Designing a minibinder against a mycobacterial WXG100 protein

A surface made mostly of helices poses a chemical problem: its backbone hydrogen bonds are largely spoken for, so a binder must recognize it through side chains. This site mixes leucines, alanines and tryptophans with polar serines and glutamines, and covering it means fitting the greasy groups without stranding the polar ones. The target was a WXG100 family type VII secretion target from Mycobacteriaceae, and the binder was a helical protein of 71 residues. All structures and binding effects described here were computed, not measured.

Target sequence: MSDVLKVDIDGLSAGSSKMAEQSTALSAAHGQSVSSVGAAQSGWVGSSAQALSSLTEHWNTLTAKHTAALDHQAAGMDTSAKMFSYMEERNAETLKAVGEQADRTT

Starting binder: SPSSFIVVILMDQIKSLIKLVREEKDPADKKPLKAILKDQAERAKQLIKDSDDPEDAEEAKKLLDEVEKEI

The binder met the target mainly through its first two helices. Each design added mutations to the reference, the best binder up to that point, and was compared with it. The starting binder was the first reference.

The first design changed isoleucine 6 to valine and lysine 38 to leucine. Predicted affinity was higher, and it became the reference. On the first helix, Ile6 had packed against target Leu26 and Ala29, whereas the shorter valine lay against Ala25 and Ala29. A compact side chain may suit that alanine patch. Position 38 had no steady target contact in either form, though an indirect contribution could not be excluded.

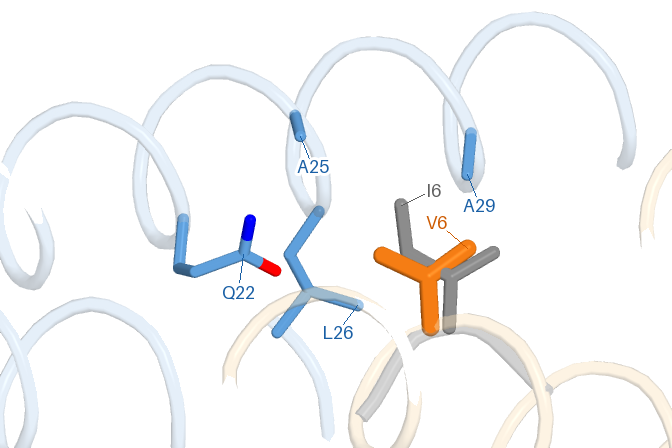
Isoleucine 6 to valine near target Ala25, Leu26 and Ala29, with the old side chain gray, the new one orange and target residues blue. These views use one predicted model apiece and draw its polar contacts as dashes; the text follows the consensus of the predictions, so the two can differ.

With leucine 17 to phenylalanine and glutamine 40 to arginine, predicted affinity was far lower, and the binder could not be placed reliably. Leu17 had rested on target Trp59, while Gln40, on the second helix, had hydrogen-bonded to target Ser33. Both replacements were larger, so either might have crowded the interface.

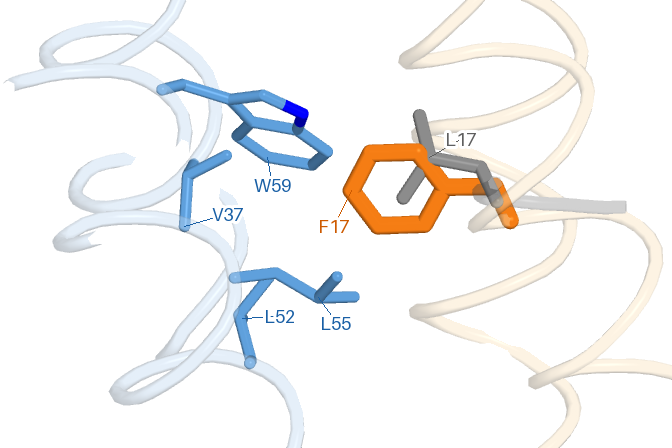
Leucine 17 to phenylalanine, with target Leu52, Leu55 and Trp59.

Serine 16 to asparagine, paired with proline 32 to methionine, also gave a much lower predicted affinity and left the binding mode uncertain. Ser16 had sat against target Leu55, and Pro32 against the target's loop residue Trp44. A larger polar amide may fit poorly beside a leucine, but the methionine could also have contributed.

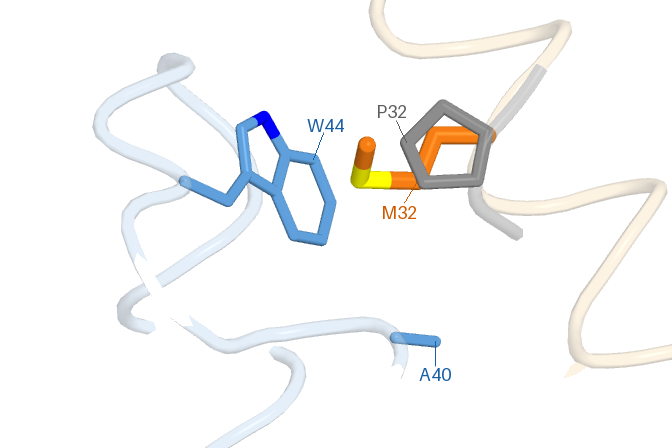
Proline 32 to methionine beside target Ala40 and Trp44.

Next came isoleucine 36 to glycine and aspartate 39 to histidine. Predicted affinity fell steeply, with no dependable model of the complex. Ile36 had packed on target Val37 and Ala40, and Asp39 had hydrogen-bonded to target Ser36. Glycine removes the packing side chain and tends to destabilize helices, while histidine changes both shape and charge.

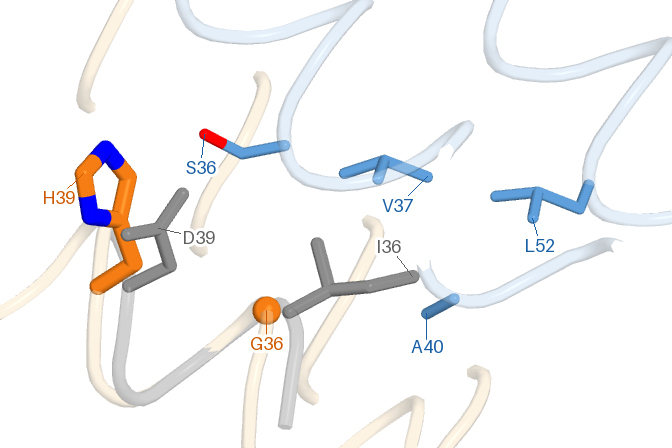
Isoleucine 36 to glycine and aspartate 39 to histidine, with target Ser36, Val37, Ala40 and Leu52.

Changing proline 2 to asparagine and arginine 43 to tyrosine lowered predicted affinity. Position 2 only grazed the target either way. Arg43 had hydrogen-bonded to target Gln32, Ser33 and the backbone of Ala29, whereas tyrosine merely packed on Ala29 and Gln32. Added packing by the binder's Val6 and Ile9 apparently did not make up for losing the arginine's spread of hydrogen-bond donors.

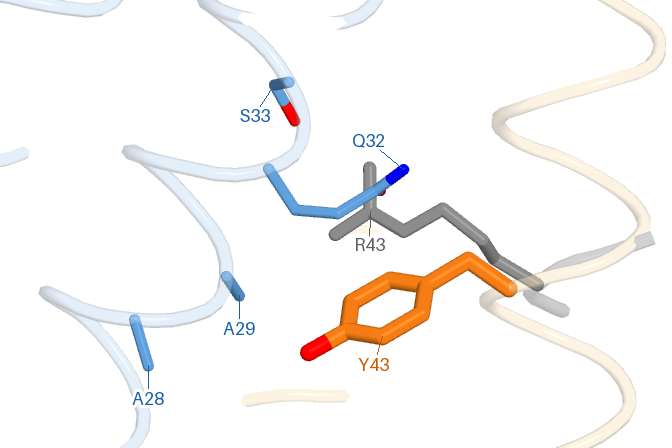
Arginine 43 to tyrosine near target Ala29, Gln32 and Ser33.

The combination of serine 3 to threonine and isoleucine 36 to serine was predicted to have far lower affinity, and its placement was unclear. Ser3 had only brushed target Gln22, making position 36 the likelier cause. A small hydroxyl-bearing side chain is a poor substitute for isoleucine against target Val37 and Ala40.

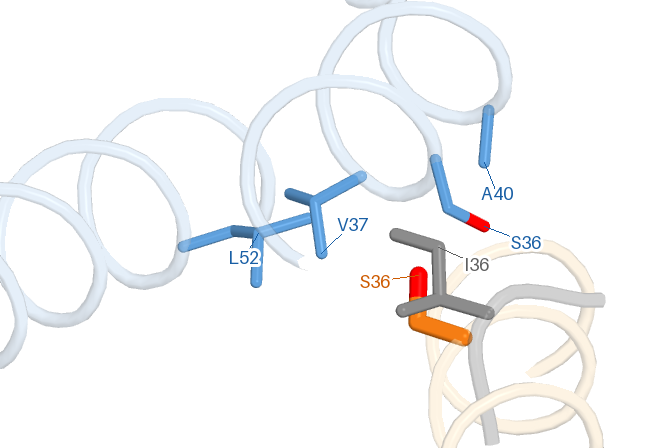
Isoleucine 36 to serine, with target Val37, Ala40 and Leu52.

Proline 32 to serine was then combined with isoleucine 36 to phenylalanine. Predicted affinity was again much lower, and no convincing arrangement emerged. Serine offers target Trp44 less nonpolar surface than proline did, and a rigid ring may not fit where Ile36 met target Val37 and Ala40. Smaller and larger replacements had both fared badly at position 36, suggesting a need for isoleucine's shape, although each came with another mutation.

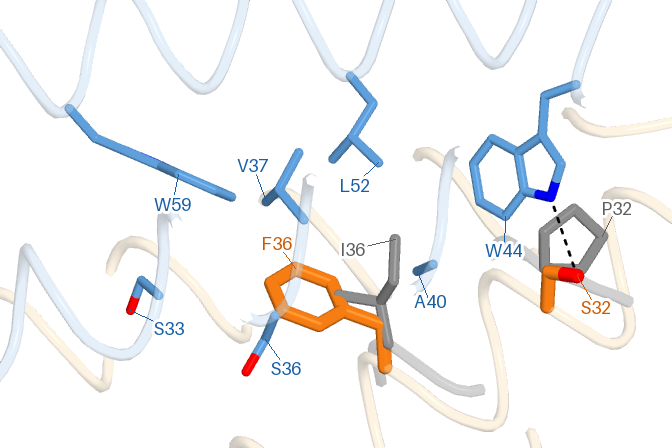
Isoleucine 36 to phenylalanine and proline 32 to serine, with target Val37, Ala40, Trp44 and Leu52.

For glutamine 13 to leucine with aspartate 29 to asparagine, predicted affinity dropped sharply and the complex was too uncertain to inspect. Gln13 had hydrogen-bonded to target Ser33 while packing on Trp59, and leucine's side chain can only pack. Asp29 had both packed on and hydrogen-bonded to target Trp44; asparagine keeps its size but loses its charge. Either loss could have mattered.

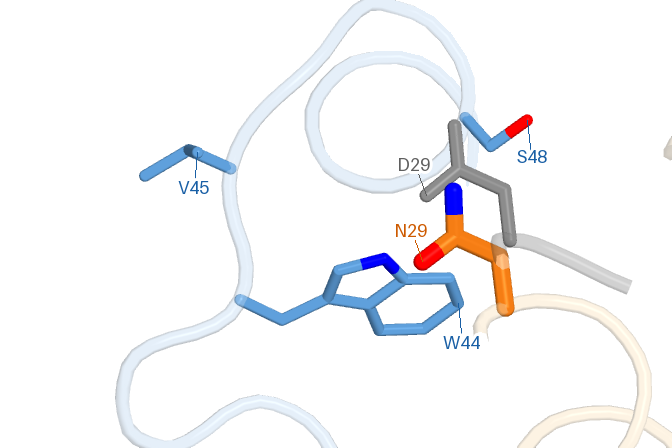
Aspartate 29 to asparagine near target Trp44, Val45 and Ser48.

Phenylalanine 5 to alanine and isoleucine 9 to methionine raised predicted affinity, and both were carried into a new reference. Position 5 gave up its packing on target Leu70 and now only skimmed Gln22 and Leu26. At position 9, isoleucine had packed on target Leu26, while methionine also reached Ala29 and His30. Its flexible, unbranched chain may follow this surface better, though removing the nearby ring could have helped too.

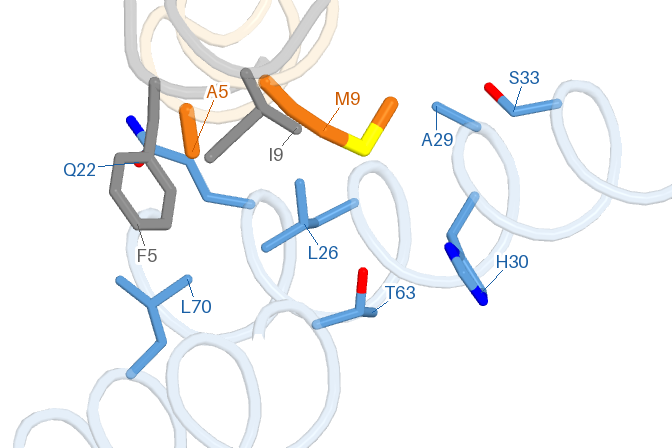
Isoleucine 9 to methionine and phenylalanine 5 to alanine, with target Leu26, Ala29, His30 and Leu70.

Predicted affinity was far lower after leucine 20 to phenylalanine and arginine 43 to alanine, and the binder's position was unresolved. Leu20 had packed on target Leu52, where a ring might be too bulky. Alanine could supply none of the hydrogen bonds that Arg43's side chain had made around target Gln32 and Ser33.

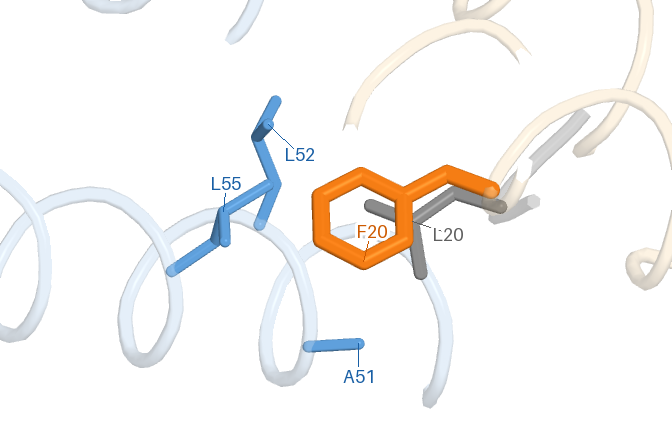
Leucine 20 to phenylalanine, laid onto the earlier design's pose, with target Ala51, Leu52 and Leu55.

Another design took serine 16 to methionine and leucine 17 to histidine. Its predicted affinity was much lower, with no trustworthy binding geometry. These neighbors had packed on target Leu55 and Trp59, respectively. Taken with the earlier substitutions, this hinted at limited room at position 16 and a preference for an aliphatic chain over a ring at 17, without isolating either.

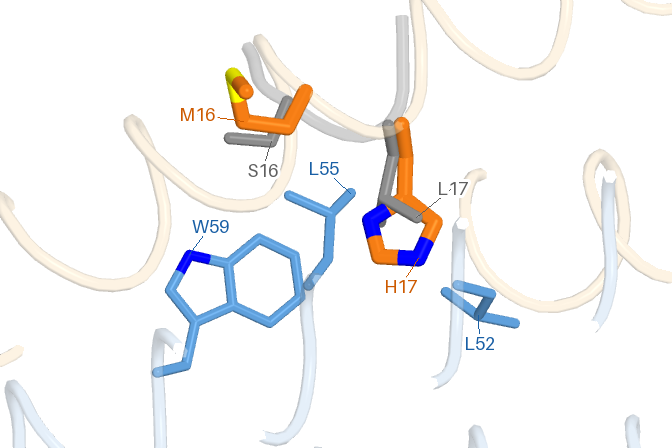
Serine 16 to methionine and leucine 17 to histidine, with target Leu52, Leu55 and Trp59.

Leucine 33 to tyrosine and arginine 43 to threonine brought a large fall in predicted affinity and an ill-defined complex. Leu33 had packed on target Trp44, and tyrosine would add a hydroxyl that needs a partner if buried. Threonine is probably too short to reproduce Arg43's hydrogen bonds, which alone might account for the result.

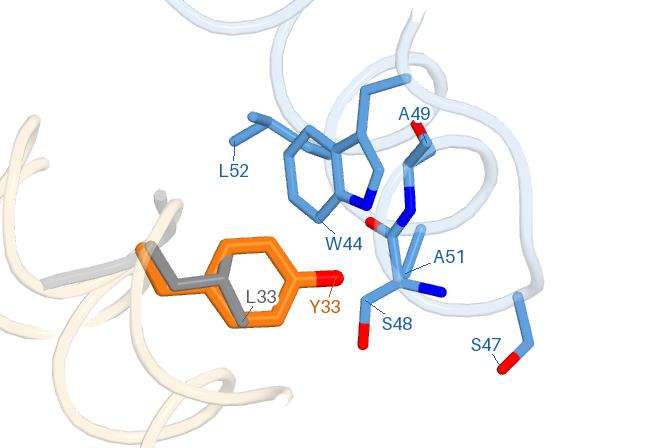
Leucine 33 to tyrosine, laid onto the earlier design's pose, with target Trp44, Ser48 and Leu52.

When methionine 9 to threonine accompanied glutamine 13 to tyrosine, predicted affinity was lower. Threonine kept target Leu26 but no longer reached Ala29 or His30. Tyrosine still packed on target Trp59, but exchanged the hydrogen bond to Ser33 for bonds to His30 and Thr63. The binder's Ile36 also lost its packing on target Val37 and Leu52, so the new polar contacts seem to have been outweighed by poorer nonpolar fit.

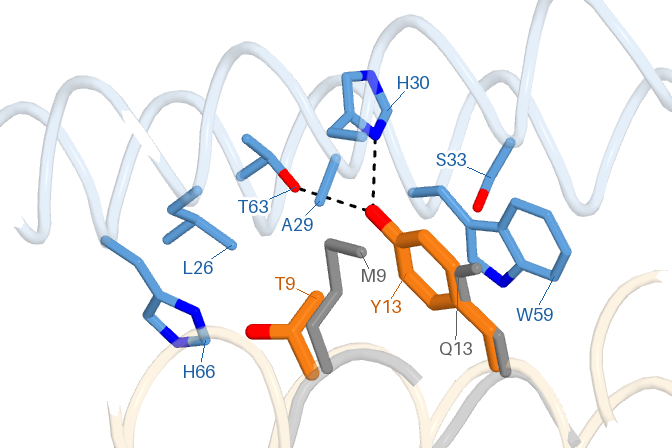
Glutamine 13 to tyrosine and methionine 9 to threonine, with target Leu26, His30, Ser33, Trp59 and Thr63.

Methionine 9 to histidine with leucine 33 to alanine left predicted affinity far lower. Histidine retained target Leu26 and hydrogen-bonded to Thr63, but gave up Ala29 and His30. Alanine still touched target Trp44, with less surface to offer, and the binder's Leu20 lost contact with target Leu52. Thinner packing at both ends of the interface was a plausible cause.

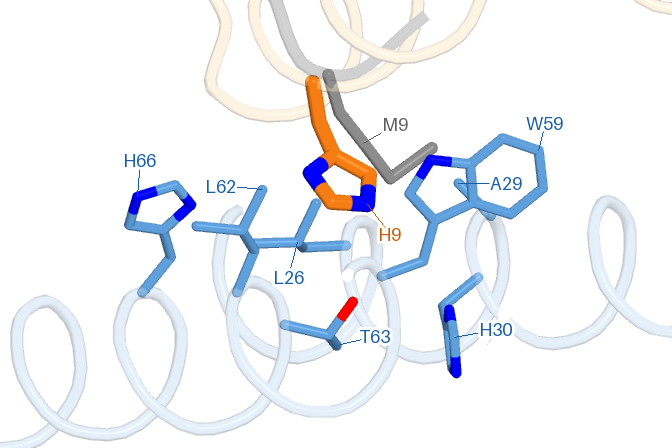
Methionine 9 to histidine, with target Leu26, Ala29, His30 and Thr63.

The pairing of alanine 5 to isoleucine and aspartate 29 to leucine gave a lower predicted affinity. Isoleucine turned glancing contacts with target Gln22 and Leu26 into packing, and the binder's Leu33 gained target Leu52. Leu29, however, lost the hydrogen bond to target Trp44 and made only faint contact with it and Ser48. As with asparagine earlier, the result was consistent with a preference for a carboxylate there.

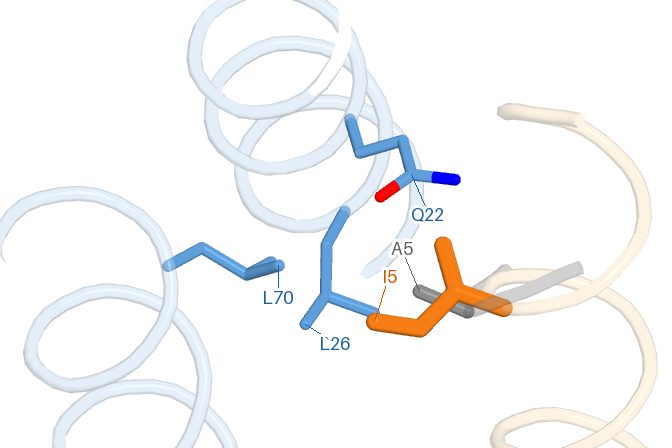
Alanine 5 to isoleucine near target Gln22, Leu26 and Leu70.

With proline 32 to lysine and leucine 33 to phenylalanine, predicted affinity was higher, and this design became the reference. Lysine packed on target Trp44 as proline had, so proline was not essential. Where leucine had packed only on Trp44, phenylalanine also covered target Ser48 and Leu52. The binder's Asp29 gained a hydrogen bond and packing with Ser48, although Ile36 lost target Val37. The ring probably filled this region better, and the earlier tyrosine design may have suffered from its hydroxyl or from losing Arg43. Lysine's share of the gain remained unknown.

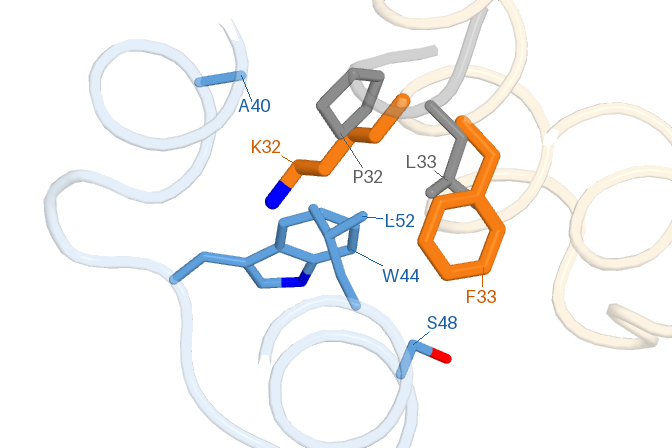
Leucine 33 to phenylalanine and proline 32 to lysine, with target Ala40, Trp44, Ser48 and Leu52.

Aspartate 26 to asparagine and alanine 35 to serine left predicted affinity about the same, and neither was kept. Position 26, in a loop, and position 35, on the second helix, had no steady target contacts before or after.

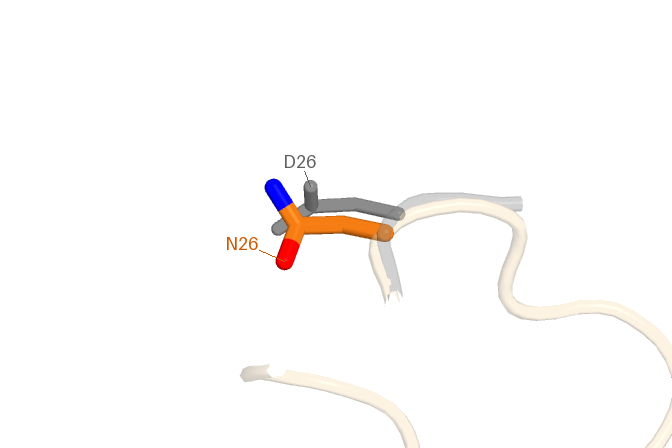
Aspartate 26 to asparagine, with no target residue close enough to draw.

Glutamine 13 to arginine with lysine 62 to alanine produced essentially unchanged predicted affinity, so the reference stood. Position 62, on the third helix, made no lasting target contact. Arginine preserved glutamine's contacts with target Ser33 and Trp59 and added hydrogen bonds to His30 and Thr63. However, the binder's Leu20 and Ile36 both lost target Leu52, and Arg43 lost its bond to the target's Ala29 backbone. Gains and losses may have cancelled.

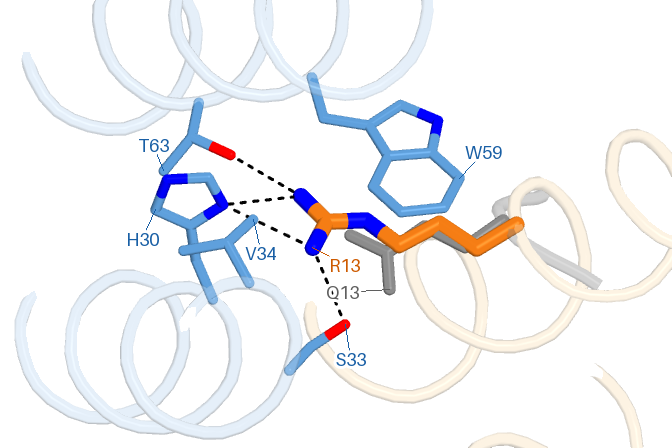
Glutamine 13 to arginine, with target His30, Ser33, Trp59 and Thr63.

The best design overall therefore carried Ala5, Val6, Met9, Lys32, Phe33 and Leu38. Its predicted affinity was far higher than that of the starting binder, and its interface was modelled with confidence.

Final binder: SPSSAVVVMLMDQIKSLIKLVREEKDPADKKKFKAILLDQAERAKQLIKDSDDPEDAEEAKKLLDEVEKEI

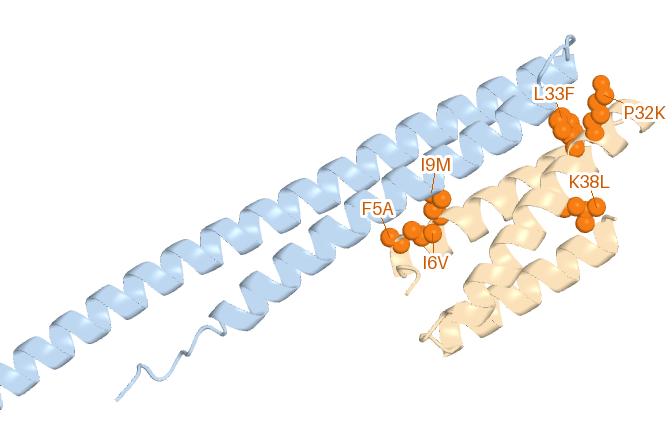
The whole final complex, with the target pale blue, the binder pale orange and side chains that differ from the start as orange spheres.

Because mutations came in pairs, the preferences at single positions remain inferences. On the binder's first helix, the predictions favored compact Val6 against target Ala25 and Ala29, and flexible Met9 across target Leu26, Ala29 and His30. They also favored small Ser16 beside target Leu55, and leucines at 17 and 20 against target Trp59 and Leu52. On the second helix, they favored Phe33 among target Trp44, Ser48 and Leu52, and Ile36 against target Ala40 and Leu52.

The favored polar contacts centered on target Ser33, which hydrogen-bonded to the binder's Gln13, Gln40 and Arg43, with arginine also tolerated at 13. Near target Trp44 and Ser48, the binder's Asp29 and Glu24 supplied carboxylates. The predictions argued against replacing Arg43, Asp29 or Ile36, enlarging position 16, putting rings at 17 or 20, and trading nonpolar packing for extra hydrogen bonds.